# Fitting a nanobody to a Lipomycetaceae thioredoxin-like protein

The site on this thioredoxin-like protein from Lipomycetaceae mixes aromatic and aliphatic side chains with charged and polar ones, spread over helices, strands and loops. A binder has to cover the greasy parts without cutting polar groups off from water or a partner. All structures and binding effects here are computed, not measured.

Target sequence: MFSAFNSARSVVTLFHSPTSSASRQALQLLKKHIEGSKQKYFDLDVTEGPPTKDQLKTILNYTGEQKVSTIVPGAASLSEAALILENGGANKLLHPIVVDWVNGKAVLGDDVNGLKTLVQNLEK

Starting nanobody (VHH): QLQLVETGGGLVKPGGSLRLSCVVSGFSLFNTFLAWVRQAPGKELEWVSSILNIINRKYYEDSVKGRFTISTDNAKNTLYLQMSSLKPEDTAVYYCARLKPRNGRRELAHWGQGTQVTVSS

The predicted pose of the binder on its target:
């Protein structure tokens, strides 16, 4: 039924900070999987901007609401996190954050094993 | 209960335009991967266009790029396909669907009953 529909791909966003070594390593790993593959298994969206409130809500649905203070230090709620990011920009966000919007997965910080698992599931 | 209902098909001359609508219930459009797919008589199902609304990312099959536009209206829980410069080759039943695109694996996909588009002089 879907034999002609083999070009649909998952979409992965990296919330990137160039000054974070963990974020640079995540970017390098994601790029290597795209550049070294005969077949592109996902679209990579790299942004240095903060998530929107709706995106942040979705990320928290993936990680659990208790992660709000980890993702945005100083925040106790989604609304407070959104306000902190709106006022202070991406500097207030944990970096990196890698999100697979289609499969509902997020990897926070320097969790290299989590990132490798996320990418391996995309290649299947 | 998940439902997708397509409307807006019809008979149109080559070069004409149609707008297809898909009203969705039972799930949110916002963070789902939605698609228009089509099936011409005697042919396999063909992907036409997809949208991932949460990041406003839109995808089109090469033969429809520049002619078709996918969009959503979140308040109405509705997916659209604006088709212009229609060709006889676009003749098909068009379906909206919820996709699980994991490298060719079939996942749960919900389909409507489809809407017929016929492009003929």
């Amino acid at each position: 039924m879907f034999s002609a529909f083999n070009s649909a791909r998952s979409v992965v966003t990296l919330f990137h900070s160039p000054t974070s070594s963990a974020s640079r390593q995540a970017l390098q790993l994601l790029k290597k999987h795209i550049e070294g593959s005969k077949q592109k298994y996902f679209d990579l969206d790299v942004t240095e901007g903060p998530p929107t409130k709706d995106q942040l809500k979705t990320i928290l649905n993936y990680t659990g609401e208790q992660k709000v203070s980890t993702i945005v230090p100083g925040a106790a709620s989604l609304s407070e996190a959104a306000l902190i990011l709106e006022n202070g920009g991406a500097n207030k966000l944990l970096h990196p954050i890698v999100v697979d919007w289609v499969n509902g997965k997020a990897v926070l910080g320097d969790d290299v094993n989590g990132l490798k698992t996320l990418v391996q599931n995309l290649e299947k | 209960q998940l439902q997708l209902v397509e409307t807006g098909g019809g008979l149109v001359k080559p070069g004409g335009s149609l707008r297809l609508s898909c009203v969705v219930s039972g799930f949110s459009l916002f963070n789902t991967f939605l698609a228009w797919v089509r099936q011409a008589p005697g042919k396999e199902l063909e992907w036409v266009s997809s949208i991932l609304n949460i990041i406003n990312r839109k995808y089109y099959e090469d033969s429809v790029k520049g002619r078709f536009t996918i969009s959503t209206d979140n308040a109405k829980n509705t997916l659209y396909l604006q088709m212009s410069s229609l060709k006889p080759e676009d003749t098909a039943v068009y379906y909206c669907a919820r996709l699980k695109p994991r490298n060719g694996r079939r996942e749960l996909a919900h389909w409507g009953q489809g809407t017929q588009v016929t492009v003929s002089s």

Numbering is sequential along each chain, with no antibody scheme applied. At the start, the binder's CDR2 residues L52, I54 and I55 together cover target V11, W101 and V102, while R57 and Y59 pair with target D45 and D43. Framework L45 and W47 meet the target's N-terminus, and CDR3 reaches target V102 and K124. Each step makes substitutions in the reference, the best binder so far, and is judged against it.

## Step 1: I54F/P101N/N103F

This variant's predicted engagement with the target fades sharply. In the reference, I54 lies against target Q55 and W101 and makes a backbone hydrogen bond to Q55, while P101 and N103 touch target V102 and K124. The variant has no reliable pose, so contacts cannot show which substitution is responsible. The starting design remains the reference.

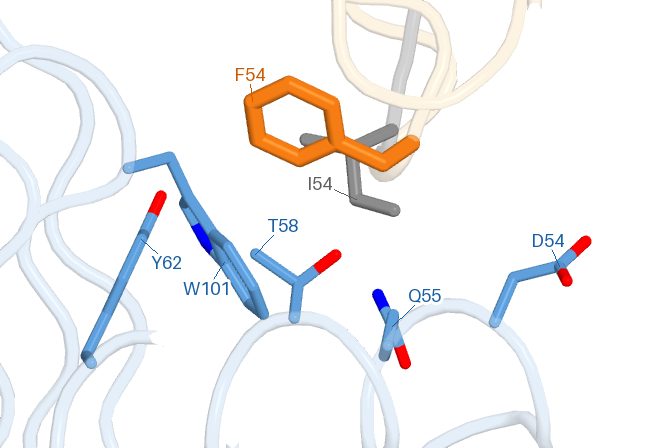
I54F, with the old side chain gray, the new one orange, and target D54, Q55, T58, Y62 and W101 blue. Each close-up shows one of several predicted models, with close polar atoms joined by dashes; the discussion ignores those that don't recur across predictions.

## Step 2: I54Q/Y59V/A109F

The computed binding outlook is strongly negative, and the set is dropped. Glutamine puts a polar amide where isoleucine meets target W101, and valine lacks the hydroxyl with which Y59 can bond to target D43. A109 has no stable contact to lose. Either CDR2 change could be costly, but the variant cannot be placed with confidence.

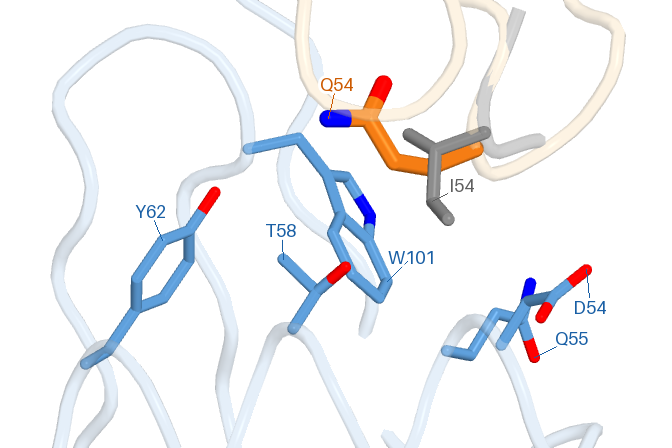
I54Q beside target D54, Q55, T58 and W101.

## Step 3: I54K/R105W

I54K/R105W is predicted to weaken binding greatly and is discarded. Lysine brings charge to a packed position, while tryptophan replaces a CDR3 arginine that only grazes target K124. Again no dependable pose emerges. The variants so far all lose I54, suggesting that this spot prefers a compact aliphatic side chain, although none tests that alone.

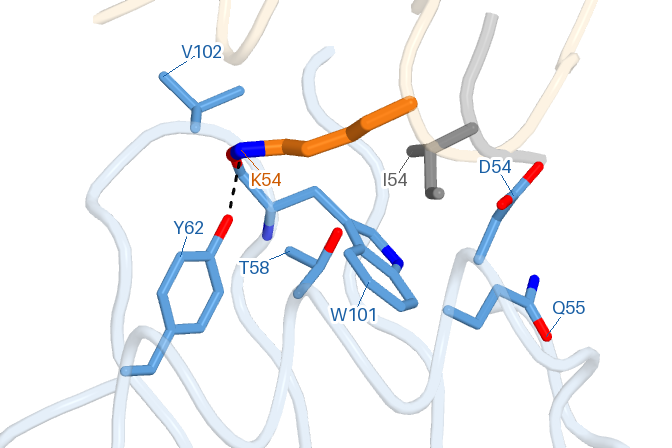
I54K beside target Q55, W101 and V102.

## Step 4: N31F/N103D

This variant's modelled engagement remains steady, and the reference stands. In CDR1, N31 brushes target T58 and W101, and the larger phenylalanine only brushes T58. Aspartate at binder position 103 loses contact with target K124 despite their opposite charges. The pose shifts and L52 leaves target W101, with no clear net cost.

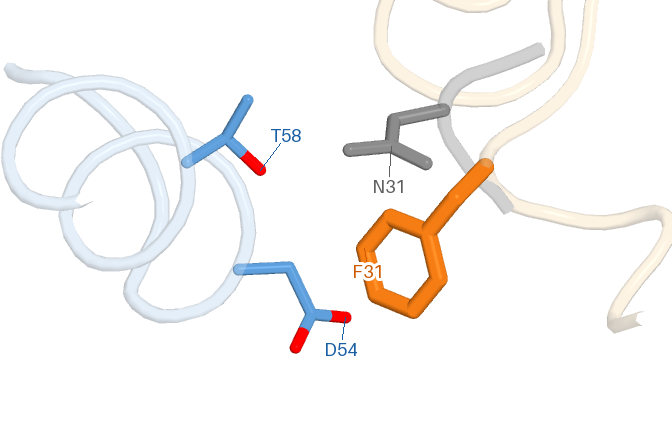
N31F near target D54 and T58.

## Step 5: P101I/R102K/N103G

The predicted binding outlook is neutral, so nothing is carried forward. I101 keeps proline's contact with target V102 and adds target R9 and S10. Binder position 102 stays uninvolved, and G103 only skims target K124. Meanwhile L52 and Y59 lose their packing against target V102 and D43, respectively, so gains and losses may cancel.

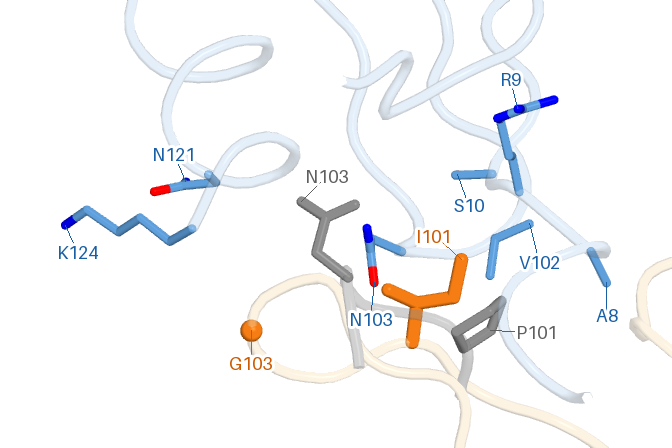
P101I and N103G with target R9, S10, V102 and K124.

## Step 6: P101V/R106Y

P101V/R106Y is predicted to strengthen binding greatly and becomes the reference. V101 trades proline's contact with target V102 for target R9, S10 and L122, plus a backbone hydrogen bond to target N103. Where R106 hardly reaches target F2, Y106 rests against target F5 and A8.

Elsewhere, G104 pairs its backbone with that of target L122, N31 hydrogen-bonds to target T58, and L45 reaches target F5. Removing proline plausibly frees CDR3 to settle against the target, while an aromatic ring may suit the nonpolar N-terminal patch better than arginine. The credit belongs to the pair.

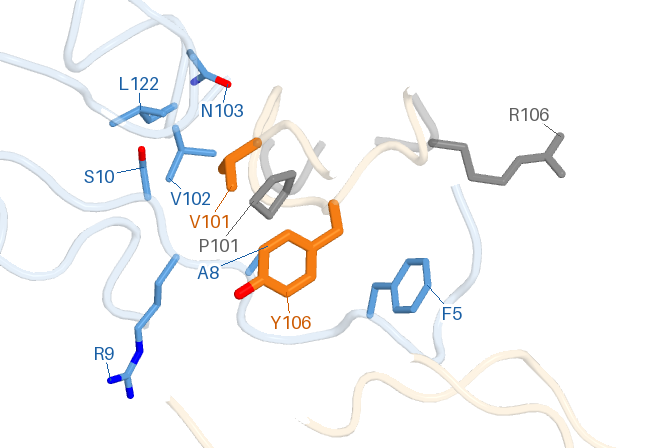
P101V and R106Y with target F5, A8, R9, S10, N103 and L122.

## Step 7: I55V/N103G

This variant's engagement is expected to hold steady, leaving the reference in place. The shorter V55 keeps target W101 but releases target V11. G103 gives up asparagine's packing against target K124, and its backbone hydrogen bond moves from target N121 to L122. Such bonds need no side chain, which may explain the tolerance. V37 and L45 also leave target F5, and V101 leaves target L122, without evident penalty.

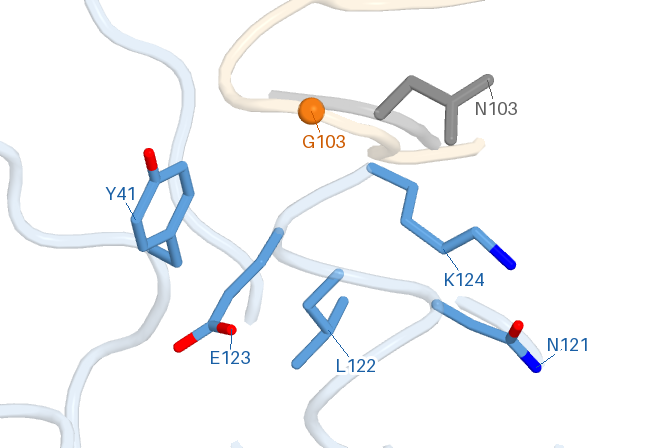
N103G beside target N121, L122, E123 and K124.

## Step 8: N31P/I55V

The computed binding outlook is neutral, and the reference is retained. P31 still touches target T58 but loses asparagine's hydrogen bond, while V55 here keeps both target V11 and W101. R57's salt bridge to target D45 disappears, as does the packing of V37 and Y59 against target F5 and V11. Neither lost polar link appears essential in this setting.

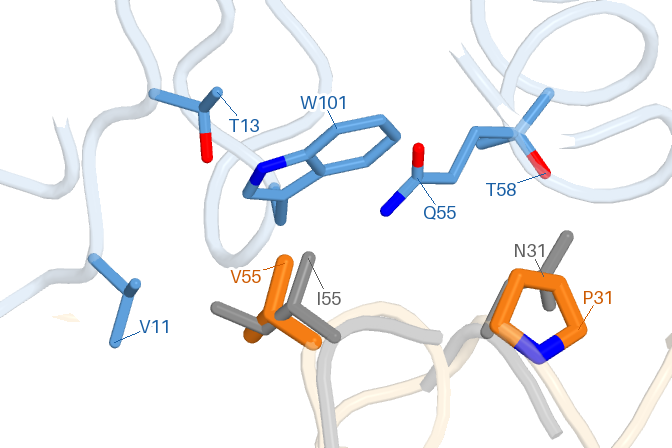
I55V and N31P with target V11, T58 and W101.

## Step 9: F30Y/L52E

F30Y/L52E is predicted to weaken binding severely and is not kept. Y30 preserves the contact with target D54 and adds target K57. E52, however, exchanges leucine's packing against target V11 and W101 for glancing contacts with target R9, V11 and V102. The pose shifts, separating V37 and L45 from target F5 and breaking N31's bond to target T58. Glutamate is the likelier cause, since a carboxylate is costly to strip of water on a hydrophobic surface.

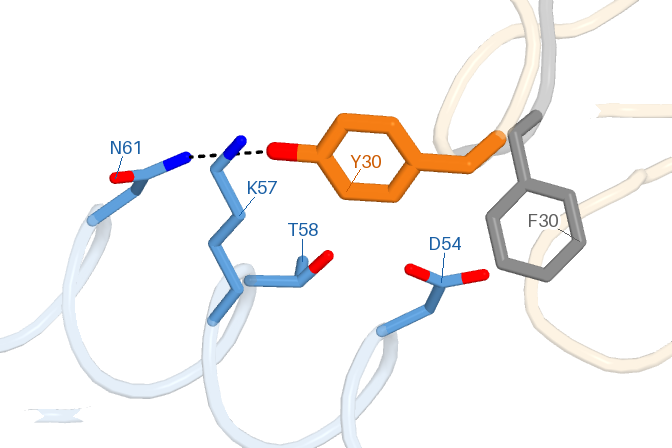
F30Y near target D54, K57, T58 and N61.

## Step 10: L52E/I54R

This variant's predicted engagement falls steeply, and the reference stands. L52 and I54 both lie against target W101, and both become charged. No trustworthy pose results, but the outcome fits the inference that this patch needs nonpolar partners.

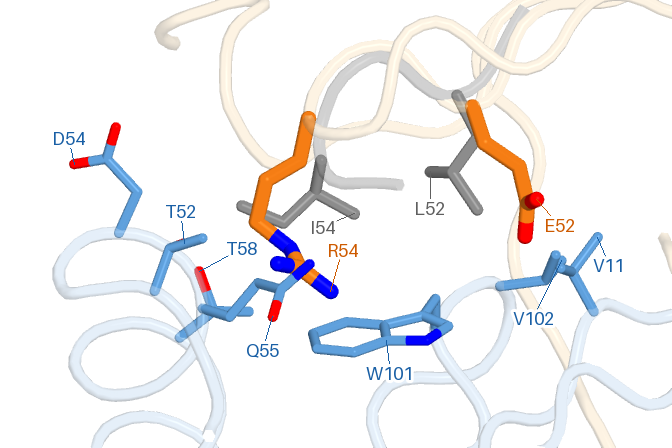
I54R and L52E laid onto the earlier design's pose, with target V11, D54, Q55 and W101.

## Step 11: I55V/R102K/R105E

The modelled binding outlook is positive, and this variant becomes the reference. V55 holds target W101 while losing V11, and K102 skims target N121 and L122 as arginine does. E105 gives up arginine's packing against target M1 and merely brushes target A8, while L108 leaves target F5.

These contacts do not explain the gain. I55V and R102K each appear in earlier neutral sets, which hints at the charge reversal at position 105 without isolating it.

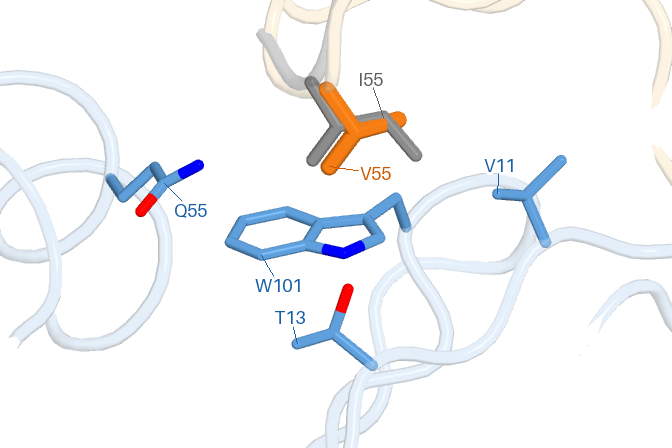
I55V beside target V11, T13, Q55 and W101.

## Step 12: K102I/E105M

K102I/E105M is predicted to weaken binding greatly and is discarded. I102 loses lysine's light contact with target N121 and L122. M105 rests on target S3 instead of grazing A8, and V55 regains target V11. However, V101 leaves target L122, and binder N103 loses its backbone bond to target N121. The hydrophobic replacements may draw CDR3 away from the target's C-terminal helix.

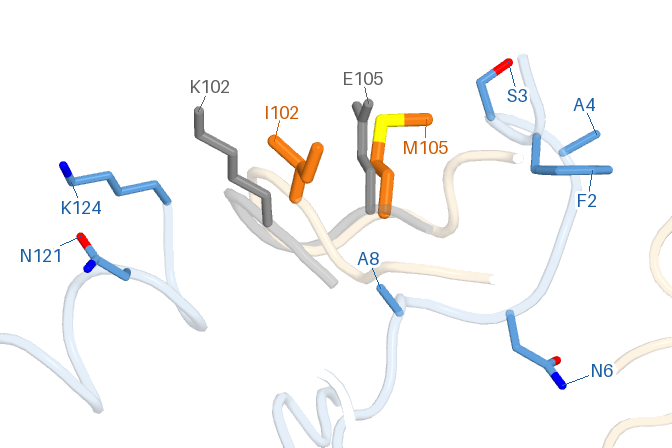
E105M and K102I with target S3, A8, N121 and K124.

## Step 13: F33M/E105P/L108R

This variant's computed engagement fades sharply, so the reference is unchanged. F33's packing against target V102 gives way to faint methionine contacts with target A8, R9 and V11. R108 loses leucine's hold on target F2, and P105 grazes target V102 and N103 instead of A8. In the shifted pose, V101 moves from target L122 to V102, and both V101 and N31 lose their hydrogen bonds to the target. Lost nonpolar packing and proline's backbone constraint could both contribute.

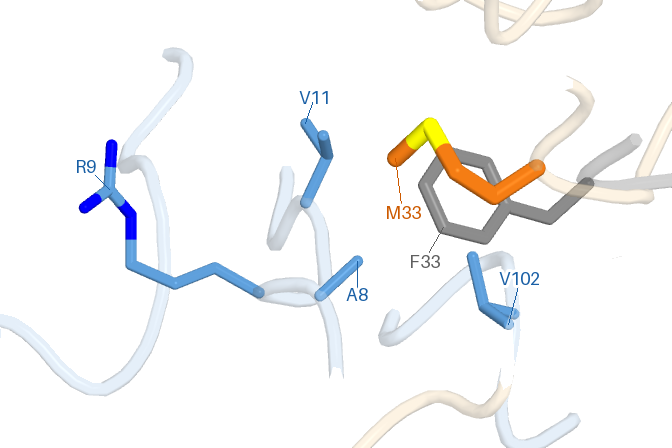
F33M beside target A8, R9, V11 and V102.

## Step 14: N103G/E105R

The predicted binding outlook is negative, and the pair is dropped. G103 again moves the backbone bond from target N121 to L122. R105 adds only light touches on target M1 and F2 to glutamate's on A8. V101 slips from target L122 to V102, and W47 leaves target F5. Because N103G appears in neutral sets, restoring arginine is the more probable cause, consistent with step 11.

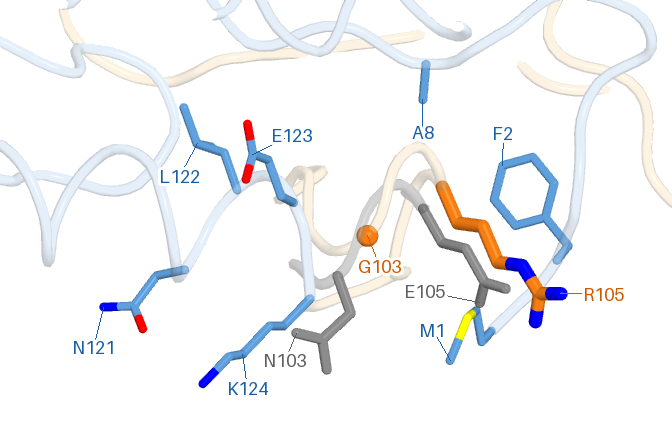
N103G and E105R with target M1, F2, A8, N121 and L122.

## Step 15: V101I/L108F

V101I/L108F is predicted to weaken binding greatly and is not kept. I101 retains target R9, S10 and the backbone bond to target N103, but loses valine's contacts with target A8 and L122. F108 meets target F2 just as leucine does. Isoleucine also misses L122 in step 5, so its extra carbon may fit less well than valine, though a cost from the bulkier F108 cannot be excluded.

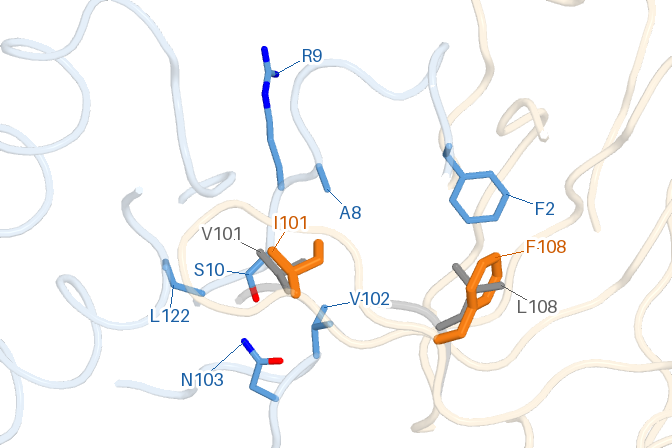
V101I and L108F with target F2, A8, R9, S10 and L122.

## The resulting design: I55V/P101V/R102K/R105E/R106Y

The best design combines the substitutions of steps 6 and 11. Its predicted binding is far better than the starting nanobody's, and its interface is modelled with confidence.

Final sequence: QLQLVETGGGLVKPGGSLRLSCVVSGFSLFNTFLAWVRQAPGKELEWVSSILNIVNRKYYEDSVKGRFTISTDNAKNTLYLQMSSLKPEDTAVYYCARLKVKNGEYELAHWGQGTQVTVSS

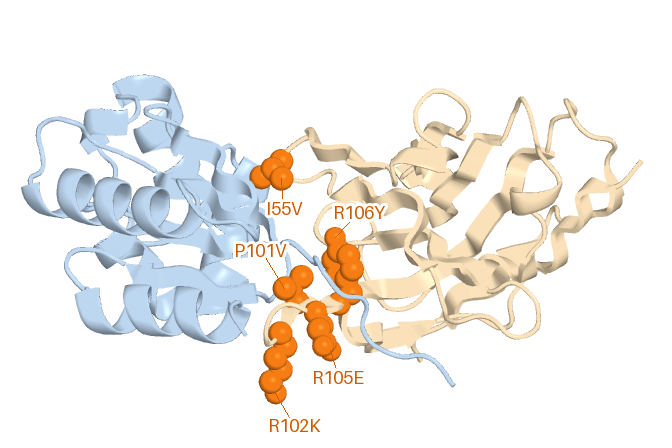
The final complex, with the target pale blue, the binder pale orange and side chains that differ from the start as orange spheres.

The predictions favor aliphatic side chains at binder positions 52, 54 and 55, covering target V11 and W101, with either isoleucine or valine at 55. In CDR3 they favor V101 against target A8, R9, S10 and L122 together with aromatic Y106 on target F5 and A8, while the backbone at 103 and 104 bonds to target N121 and L122. Nonpolar V37, L45, W47 and L108 cover the target's N-terminal phenylalanines, and F33 covers target V102. Lysine at binder position 102 and glutamate at 105 are favored in combination despite their slight contact.

Binder positions 31 and 103 appear to have room for other side chains. With the caution that every substitution is tested alongside others, the predictions argue against charge at 52 or 54, an amide or aromatic ring at 54, enlarging V101, making 102 and 105 hydrophobic, and returning arginine to 105.